# Changing a minibinder against a DUF1971 protein, one residue at a time

The target is a DUF1971 domain-containing protein from Pseudomonadota, or possibly one domain of it: MNQKDCLALPPGAQAYKRTPVFTQDTVPAGLLRDHVTREGTWALIHVLEGVVRYRVPGLDVEQDLHPAAAPGVVLPQMPHSVQPVGAVRFFVEFYALQPQEQAGRPGLPSTGLVE

The starting design is a 93-residue minibinder: NKKLEKKKKMLLPILIRYIKNNYGLNSPRLIRRFLRMWRRNPRWRRRVMRAFRRRLKRIGLMKSTKAADEEFDELEEDLEEEAEEELEKLASQ

The two are predicted to dock like this:
Amino acid sequence: MNQKDCLALPPGAQAYKRTPVFTQDTVPAGLLRDHVTREGTWALIHVLEGVVRYRVPGLDVEQDLHPAAAPGVVLPQMPHSVQPVGAVRFFVEFYALQPQEQAGRPGLPSTGLVE
Amino acid sequence: NKKLEKKKKMLLPILIRYIKNNYGLNSPRLIRRFLRMWRRNPRWRRRVMRAFRRRLKRIGLMKSTKAADEEFDELEEDLEEEAEEELEKLASQ
């Protein structure tokens, strides 16, 4: 069974927040180690240039995201990380089924696993 | 222990509703997809259960004490298993 087939936005999810475009030099360190989104928040990882290696250890997923590929899909509270492979430009778009509840909360909707 | 079993029976429907709402599980197909990932991801399950515990505290169904946390710790694995079983039943409807 291909575990990637389980990664999808639910019907009705709406985008409510987007990061700036990151490069290999500006990506926050927290994204480079295992981290999660908040409960109720999915995300799409959009690579504009270059390659971002996307890892979901719990699903045994390691995937090279690039501009011609579908965006990486992040499930709520699922541990994952990204790693630029050389020069990149990418951003993250966050989705929720109740976007008004999520949009009023400050900061990025992600947190590290090391607590 | 009958006291812990009674509490688990009270919490189980609340947990099922929490999971269904937070993951948009509004059809048997979506529930089956969720279960395939849930079964293989113990770290994810523990994170979901921590979030559920925080929710119970926010809505006043659980005290924010060490004793309440310890009681939940004793129930957590069984709640996870019973939630999986209940979701499986819903997926067959």

The target site is made mostly of loops. It includes an N-terminal stretch around Gln3 and Cys6, a segment from Pro57 to Asp60 and a largely nonpolar run from Leu75 to Pro79, along with the acidic Asp34 and Glu39.

All structures and binding outcomes here are computed, not measured. Each mutant carries one change to the template, meaning the best binder design so far. At first that is the starting design, which has no reliable predicted position on the target.

## Asn41 to Asp

Is predicted binding up, down or flat after changing Asn41 to Asp? Down. The change puts a negative charge in a binder loop, but neither version docks convincingly, so there are no contacts to explain the drop.

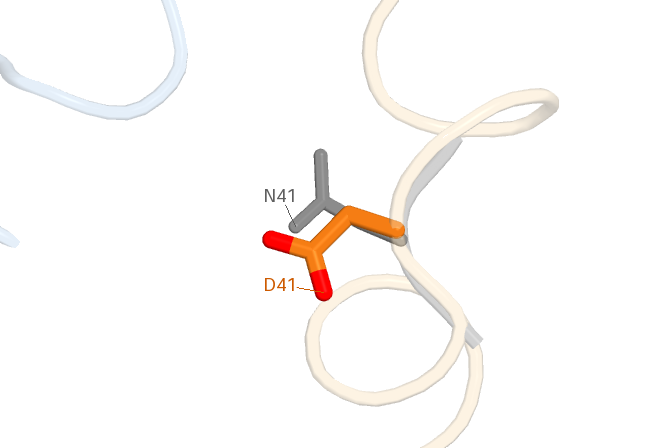
Asn41 (gray) to Asp (orange), with the old binder laid onto the new pose; target residues, blue in close-ups, are too distant to draw here. Each close-up shows one of several predicted models, with close polar atoms joined by dashes; only those that persist from model to model count as bonds in the text.

## Met37 to Glu

What impact does Met37 to Glu have on binding strength? Predicted strength decreases. A nonpolar side chain in the binder's second helix becomes charged. With no trustworthy pose before or after, the cause is unclear.

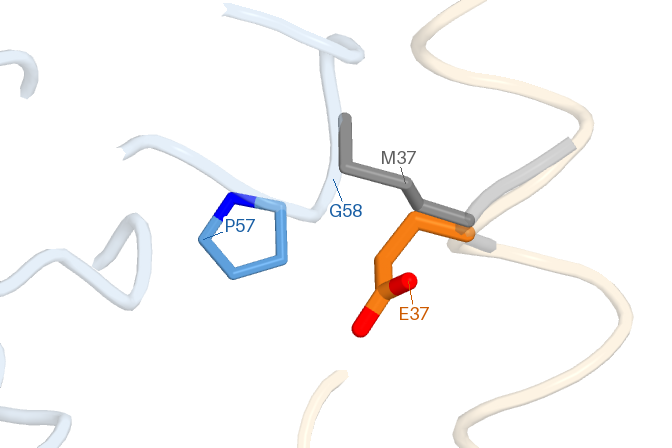
Met37 to Glu near target Pro57 and Gly58, with the old binder laid onto the new pose.

## Ala51 to Gly

What does Ala51 to Gly do to affinity? Nothing meaningful, according to the prediction. Removing a methyl group from the third helix leaves the binder still without a settled position.

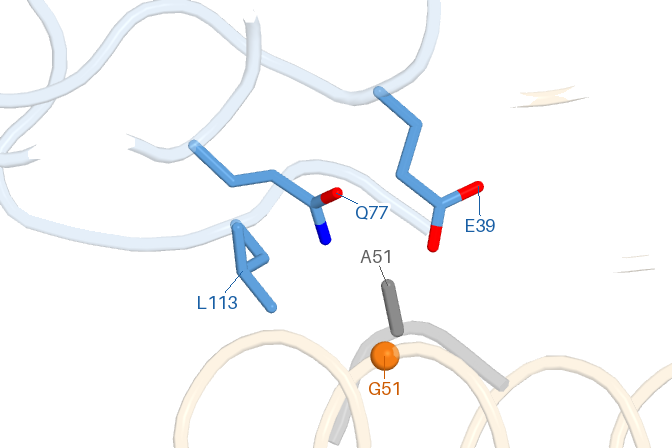
Ala51 to Gly, with target Glu39, Gln77 and Leu113.

## Val48 to Ile

Is Val48 to Ile likely to reinforce the interaction? Yes, the predicted gain is large. The binder now takes a defined pose, yet Ile48, in the third helix, makes no lasting contact with the target. The effect may be indirect, with the extra carbon helping to position neighboring side chains. This mutant becomes the template.

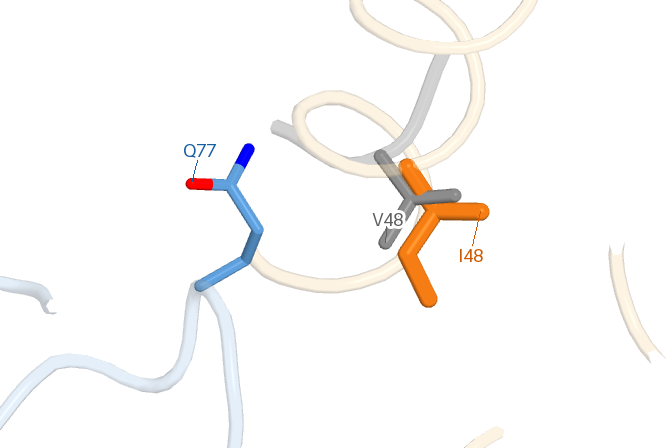
Val48 to Ile, with target Gln77.

## Asn41 to His

Suppose Asn41 to His is claimed to beat the template: does the prediction agree? No, modelled binding is far worse. In this template, Asn41 hydrogen-bonds to the backbone of target Gly58 and rests against both Gly58 and Met78. With histidine, reliable docking disappears, perhaps because the ring is too bulky for this loop position.

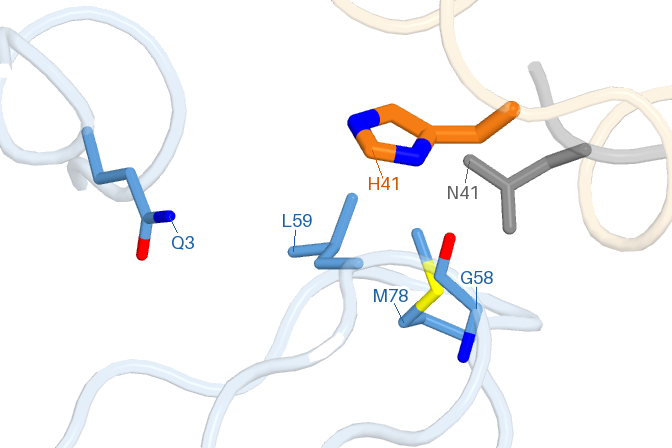
Asn41 to His, with target Gln3, Gly58, Leu59 and Met78.

## Arg40 to Trp

True or false: Arg40 to Trp strengthens binding? False, predicted binding gets weaker. From the second helix, Arg40 forms a salt bridge with target Asp60, hydrogen-bonds to the Met1 backbone and lies against Gln3. Tryptophan only grazes Gln3, and the lost polar contacts may account for the decline.

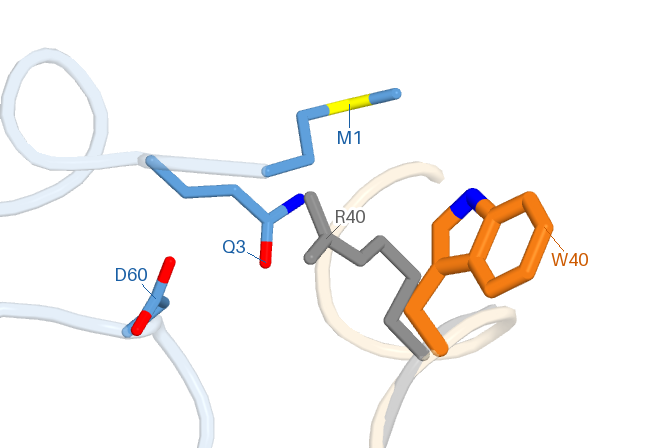
Arg40 to Trp, with target Met1, Gln3 and Asp60.

## Asn41 to Asp, with Ile48

Up, down or flat: where does predicted binding go with Asn41 to Asp on this template? Up. Asp41 stays against target Gly58 but gives up the hydrogen bond and the Met78 contact. Elsewhere, binder Met37 now meets target Met78, and binder Trp44 reaches target Leu75. Binder Arg36 loses its backbone hydrogen bond with target Gln3 and its salt bridge with Asp5, while binder Arg40 loses its bond to target Met1.

The interface appears to trade polar links for nonpolar packing. The same change sets the starting design back, so its benefit seems to depend on the pose that comes with Ile48. The template now carries both Ile48 and Asp41.

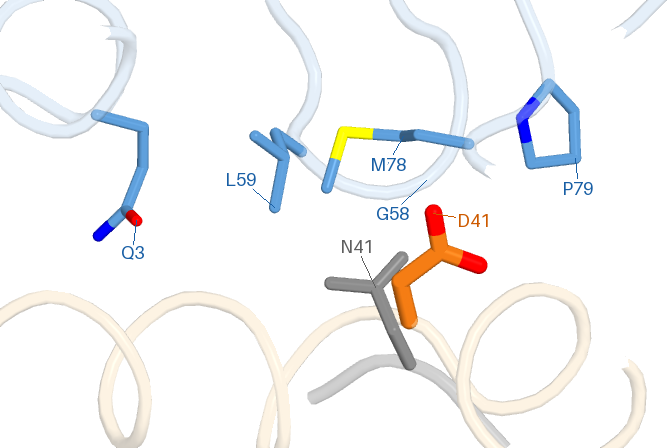
Asn41 to Asp, with target Gln3, Gly58, Leu59, Met78 and Pro79.

## Arg54 to Met

How does Arg54 to Met affect binding strength? Computed strength is about the same. Arg54, in the third helix, only brushes target Gln77, and methionine makes no consistent contact, so there is probably little to lose. The template keeps arginine.

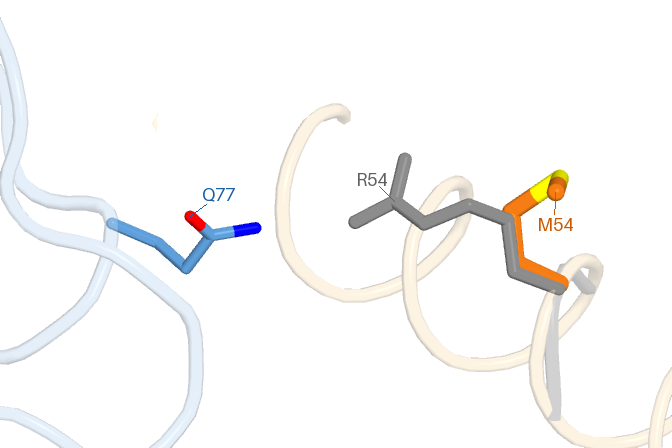
Arg54 to Met, with target Gln77.

## Trp44 to Lys

What does Trp44 to Lys do to affinity? It lowers predicted affinity sharply. Trp44, in the third helix, lies against target Leu75, Gln77 and Met78 and hydrogen-bonds to the Pro76 backbone. The lysine mutant has no dependable pose, presumably because a thin, charged chain cannot cover that loop as a broad ring does.

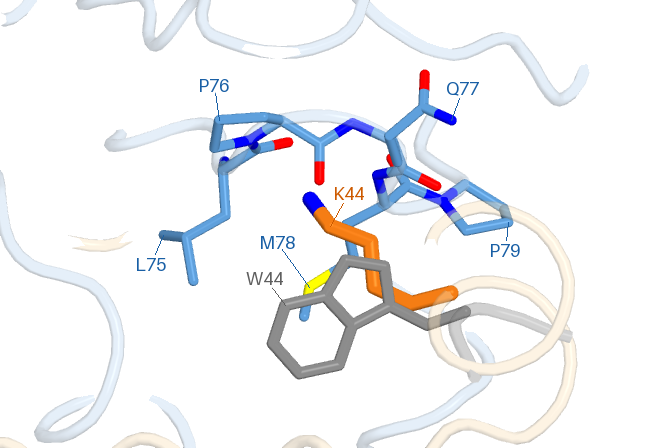
Trp44 to Lys, laid onto the template's pose, with target Leu75 through Pro79.

## Arg40 to His

Is the interaction likely to be reinforced by Arg40 to His? No, it is predicted to be badly undermined. In the current template, Arg40 contacts only target Gln3. Histidine keeps that contact, adds target Leu59, and hydrogen-bonds to Asp60 and the Gly58 backbone. Binder Arg36 also gains a hydrogen bond to target Gln3 and a salt bridge with Asp5.

However, binder Met37 loses target Met78, and binder Trp44 loses target Leu75. This roughly reverses the trade seen with Asp41, suggesting that the nonpolar packing matters more than the added polar bonds.

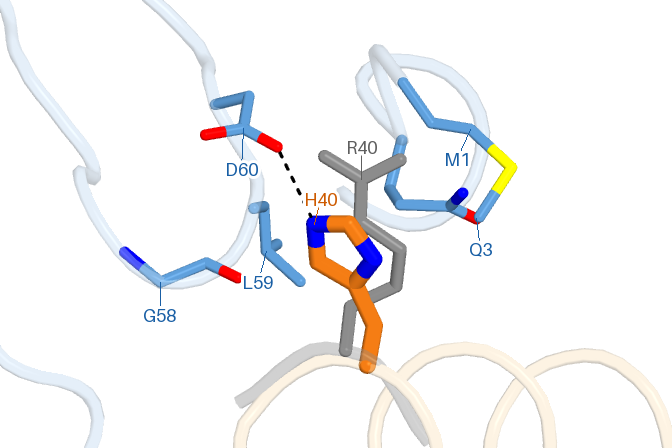
Arg40 to His, with target Met1, Gln3, Gly58, Leu59 and Asp60.

## Arg33 to Asn

Does the claim that Arg33 to Asn makes a better binder hold up? No, the two are predicted to be about equal. Either side chain in this second-helix position leans on target Cys6, so the positive charge seems dispensable. The change is not carried forward.

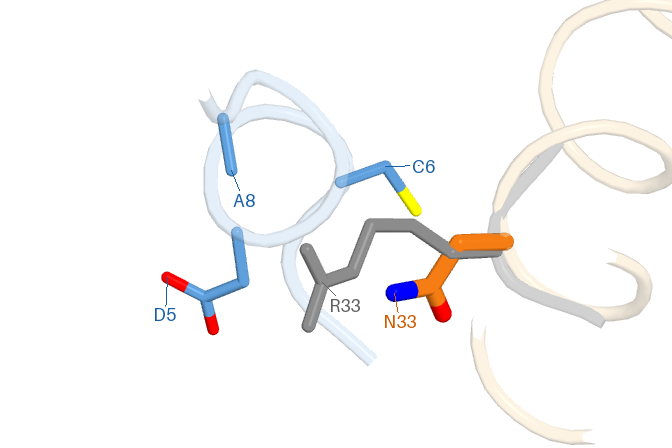
Arg33 to Asn, with target Asp5, Cys6 and Ala8.

## Tyr18 to Leu

True or false: Tyr18 to Leu tightens binding? False, modelled binding is much weaker. Tyr18, in the first helix, sits against target Glu39 and hydrogen-bonds to it. Leucine is shorter and has no hydroxyl to offer a carboxylate, which may be why the mutant finds no clear pose.

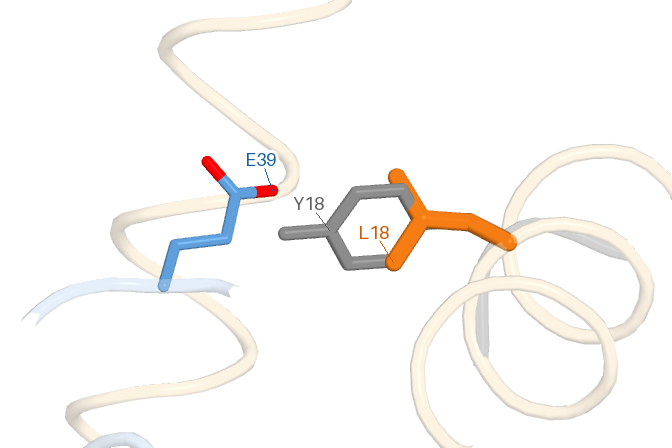
Tyr18 to Leu, laid onto the template's pose, with target Glu39.

## Met37 to Trp

Is predicted binding up, down or flat after Met37 to Trp? Far down. Met37 nestles among target Cys6, Leu59, Leu75 and Met78, and with tryptophan the docking becomes uncertain. A flexible methionine probably fits this hydrophobic cluster where a rigid double ring cannot. Given the earlier glutamate result, both size and nonpolar character seem to count.

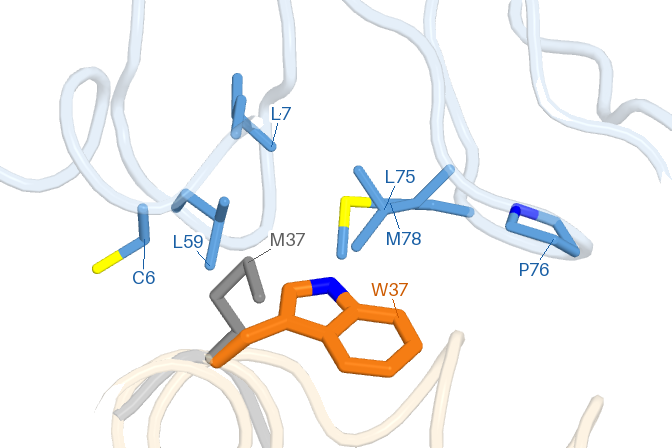
Met37 to Trp, laid onto the template's pose, with target Cys6, Leu7, Leu59, Leu75, Pro76 and Met78.

## Asn21 to Phe

What is the impact of Asn21 to Phe on binding strength? Essentially none is predicted. Asn21, in the first helix, skims target Leu97, whereas phenylalanine settles against target Gln98. That contact apparently adds little, and the template stays as it is.

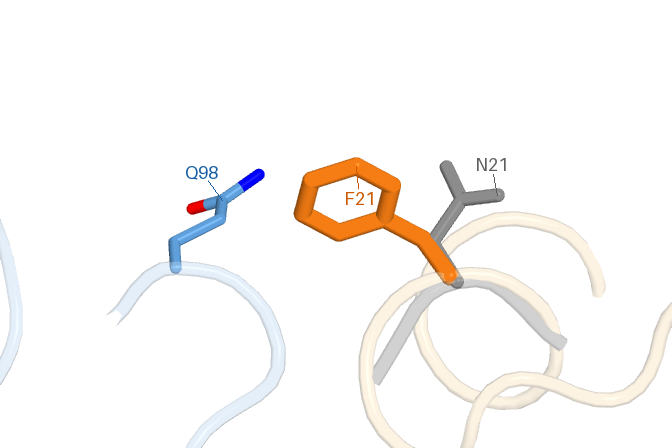
Asn21 to Phe, with target Gln98.

## Trp44 to Arg

What does Trp44 to Arg do to affinity? Expected affinity falls steeply. Tryptophan's contacts with target Leu75 through Met78 give way to an ill-defined pose. Arginine, like lysine, can donate hydrogen bonds, so the two results suggest that this loop needs a large, uncharged surface against it.

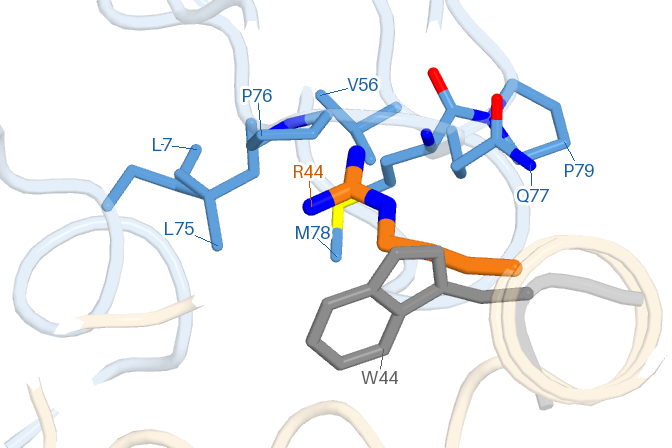
Trp44 to Arg, laid onto the template's pose, with target Leu7, Val56 and Leu75 through Pro79.

## Arg33 to Ser

Is Arg33 to Ser likely to reinforce the interaction? No, the prediction is a large loss. The binder adopts a different pose, in which residue 33 leaves target Cys6 to touch Leu59 and hydrogen-bond to Asp60. Since asparagine is tolerated, lost charge is an unlikely cause. Serine may be too small to hold the Cys6 contact.

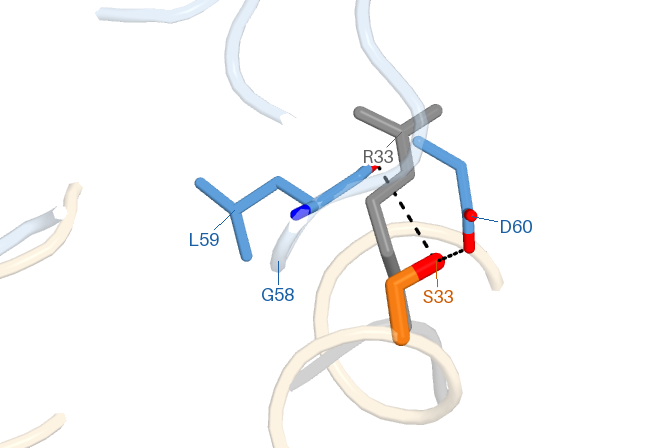
Arg33 to Ser near target Gly58, Leu59 and Asp60, with the old binder laid onto the new pose.

## Tyr23 to Gly

Agree or disagree: Tyr23 to Gly improves on the template? Disagree, it is predicted to bind far worse. Tyr23, in the first helix, presses against target Pro76 and hydrogen-bonds to its backbone. Glycine removes the side chain and may also loosen the helix, and either effect could explain why no convincing pose remains.

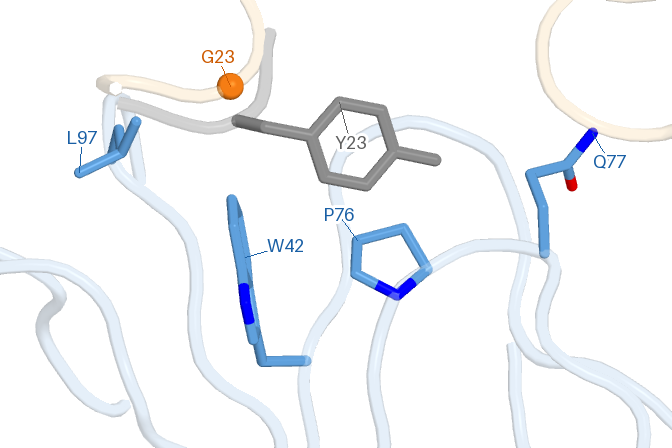
Tyr23 to Gly, laid onto the template's pose, with target Trp42, Pro76, Gln77 and Leu97.

## Tyr18 to Asn

True or false: Tyr18 to Asn strengthens binding? False, computed binding is far weaker, and the binder cannot be placed reliably. Asparagine can form hydrogen bonds but probably falls short of target Glu39. Together with the leucine result, this suggests that the position needs both reach and a polar tip.

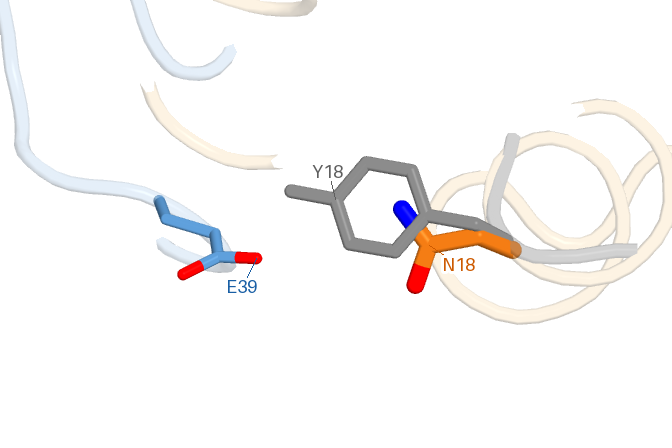
Tyr18 to Asn, laid onto the template's pose, with target Glu39.

## Arg40 to Pro

Does predicted binding go up, go down or stay flat with Arg40 to Pro? It goes far down. Arginine rests on target Gln3, while the proline mutant has no credible docked position. Proline lacks a backbone NH and may distort the end of the second helix, close to binder Met37 and Asp41.

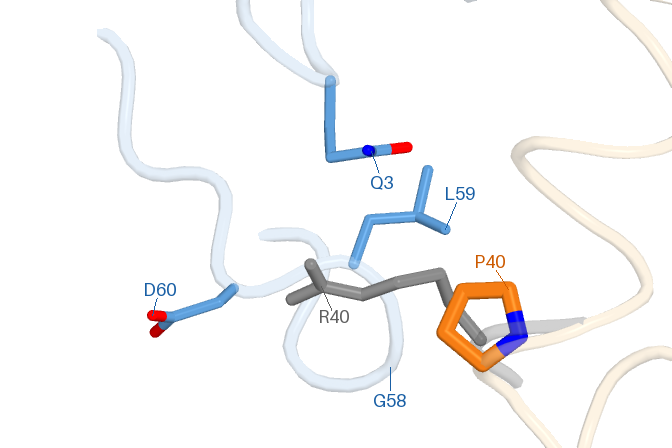
Arg40 to Pro, laid onto the template's pose, with target Gln3, Gly58, Leu59 and Asp60.

## The resulting design

The best design combines Val48 to Ile with Asn41 to Asp. It is predicted to bind far better than the starting design, through a confidently modelled interface.

Its sequence is: NKKLEKKKKMLLPILIRYIKNNYGLNSPRLIRRFLRMWRRDPRWRRRIMRAFRRRLKRIGLMKSTKAADEEFDELEEDLEEEAEEELEKLASQ

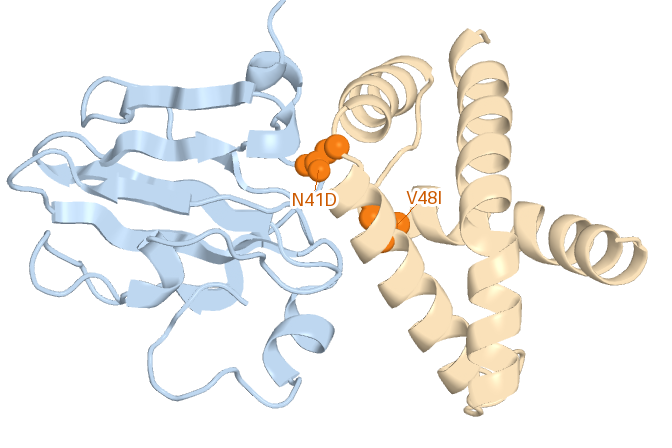
The final complex, with the target in pale blue, the binder in pale orange and the changed side chains, Asp41 and Ile48, as orange spheres.

## What this target wants from a binder

The predictions favor a nonpolar center: a flexible methionine at binder position 37 among target Cys6, Leu59, Leu75 and Met78, and a tryptophan at binder position 44 across the target's Leu75 to Met78 loop. They also favor tyrosines at binder positions 18 and 23, whose hydrogen bonds reach target Glu39 and the Pro76 backbone, respectively.

Around these anchors, binder Ile48 appears to help indirectly, and with it in place a compact aspartate is preferred at 41. Arginine is the best residue tried at 40, while 33 accepts arginine or asparagine. Binder Arg43 forms a salt bridge with target Asp34, and binder Arg47 lies against target Val36, Gln77 and Pro79, though no mutant tests either.

The predictions argue against charge or bulk at binder position 37, positive side chains at 44, smaller replacements for the tyrosines, serine at 33 and histidine at 41. They also appear to disfavor extra polar bonds when these come at the expense of the central packing.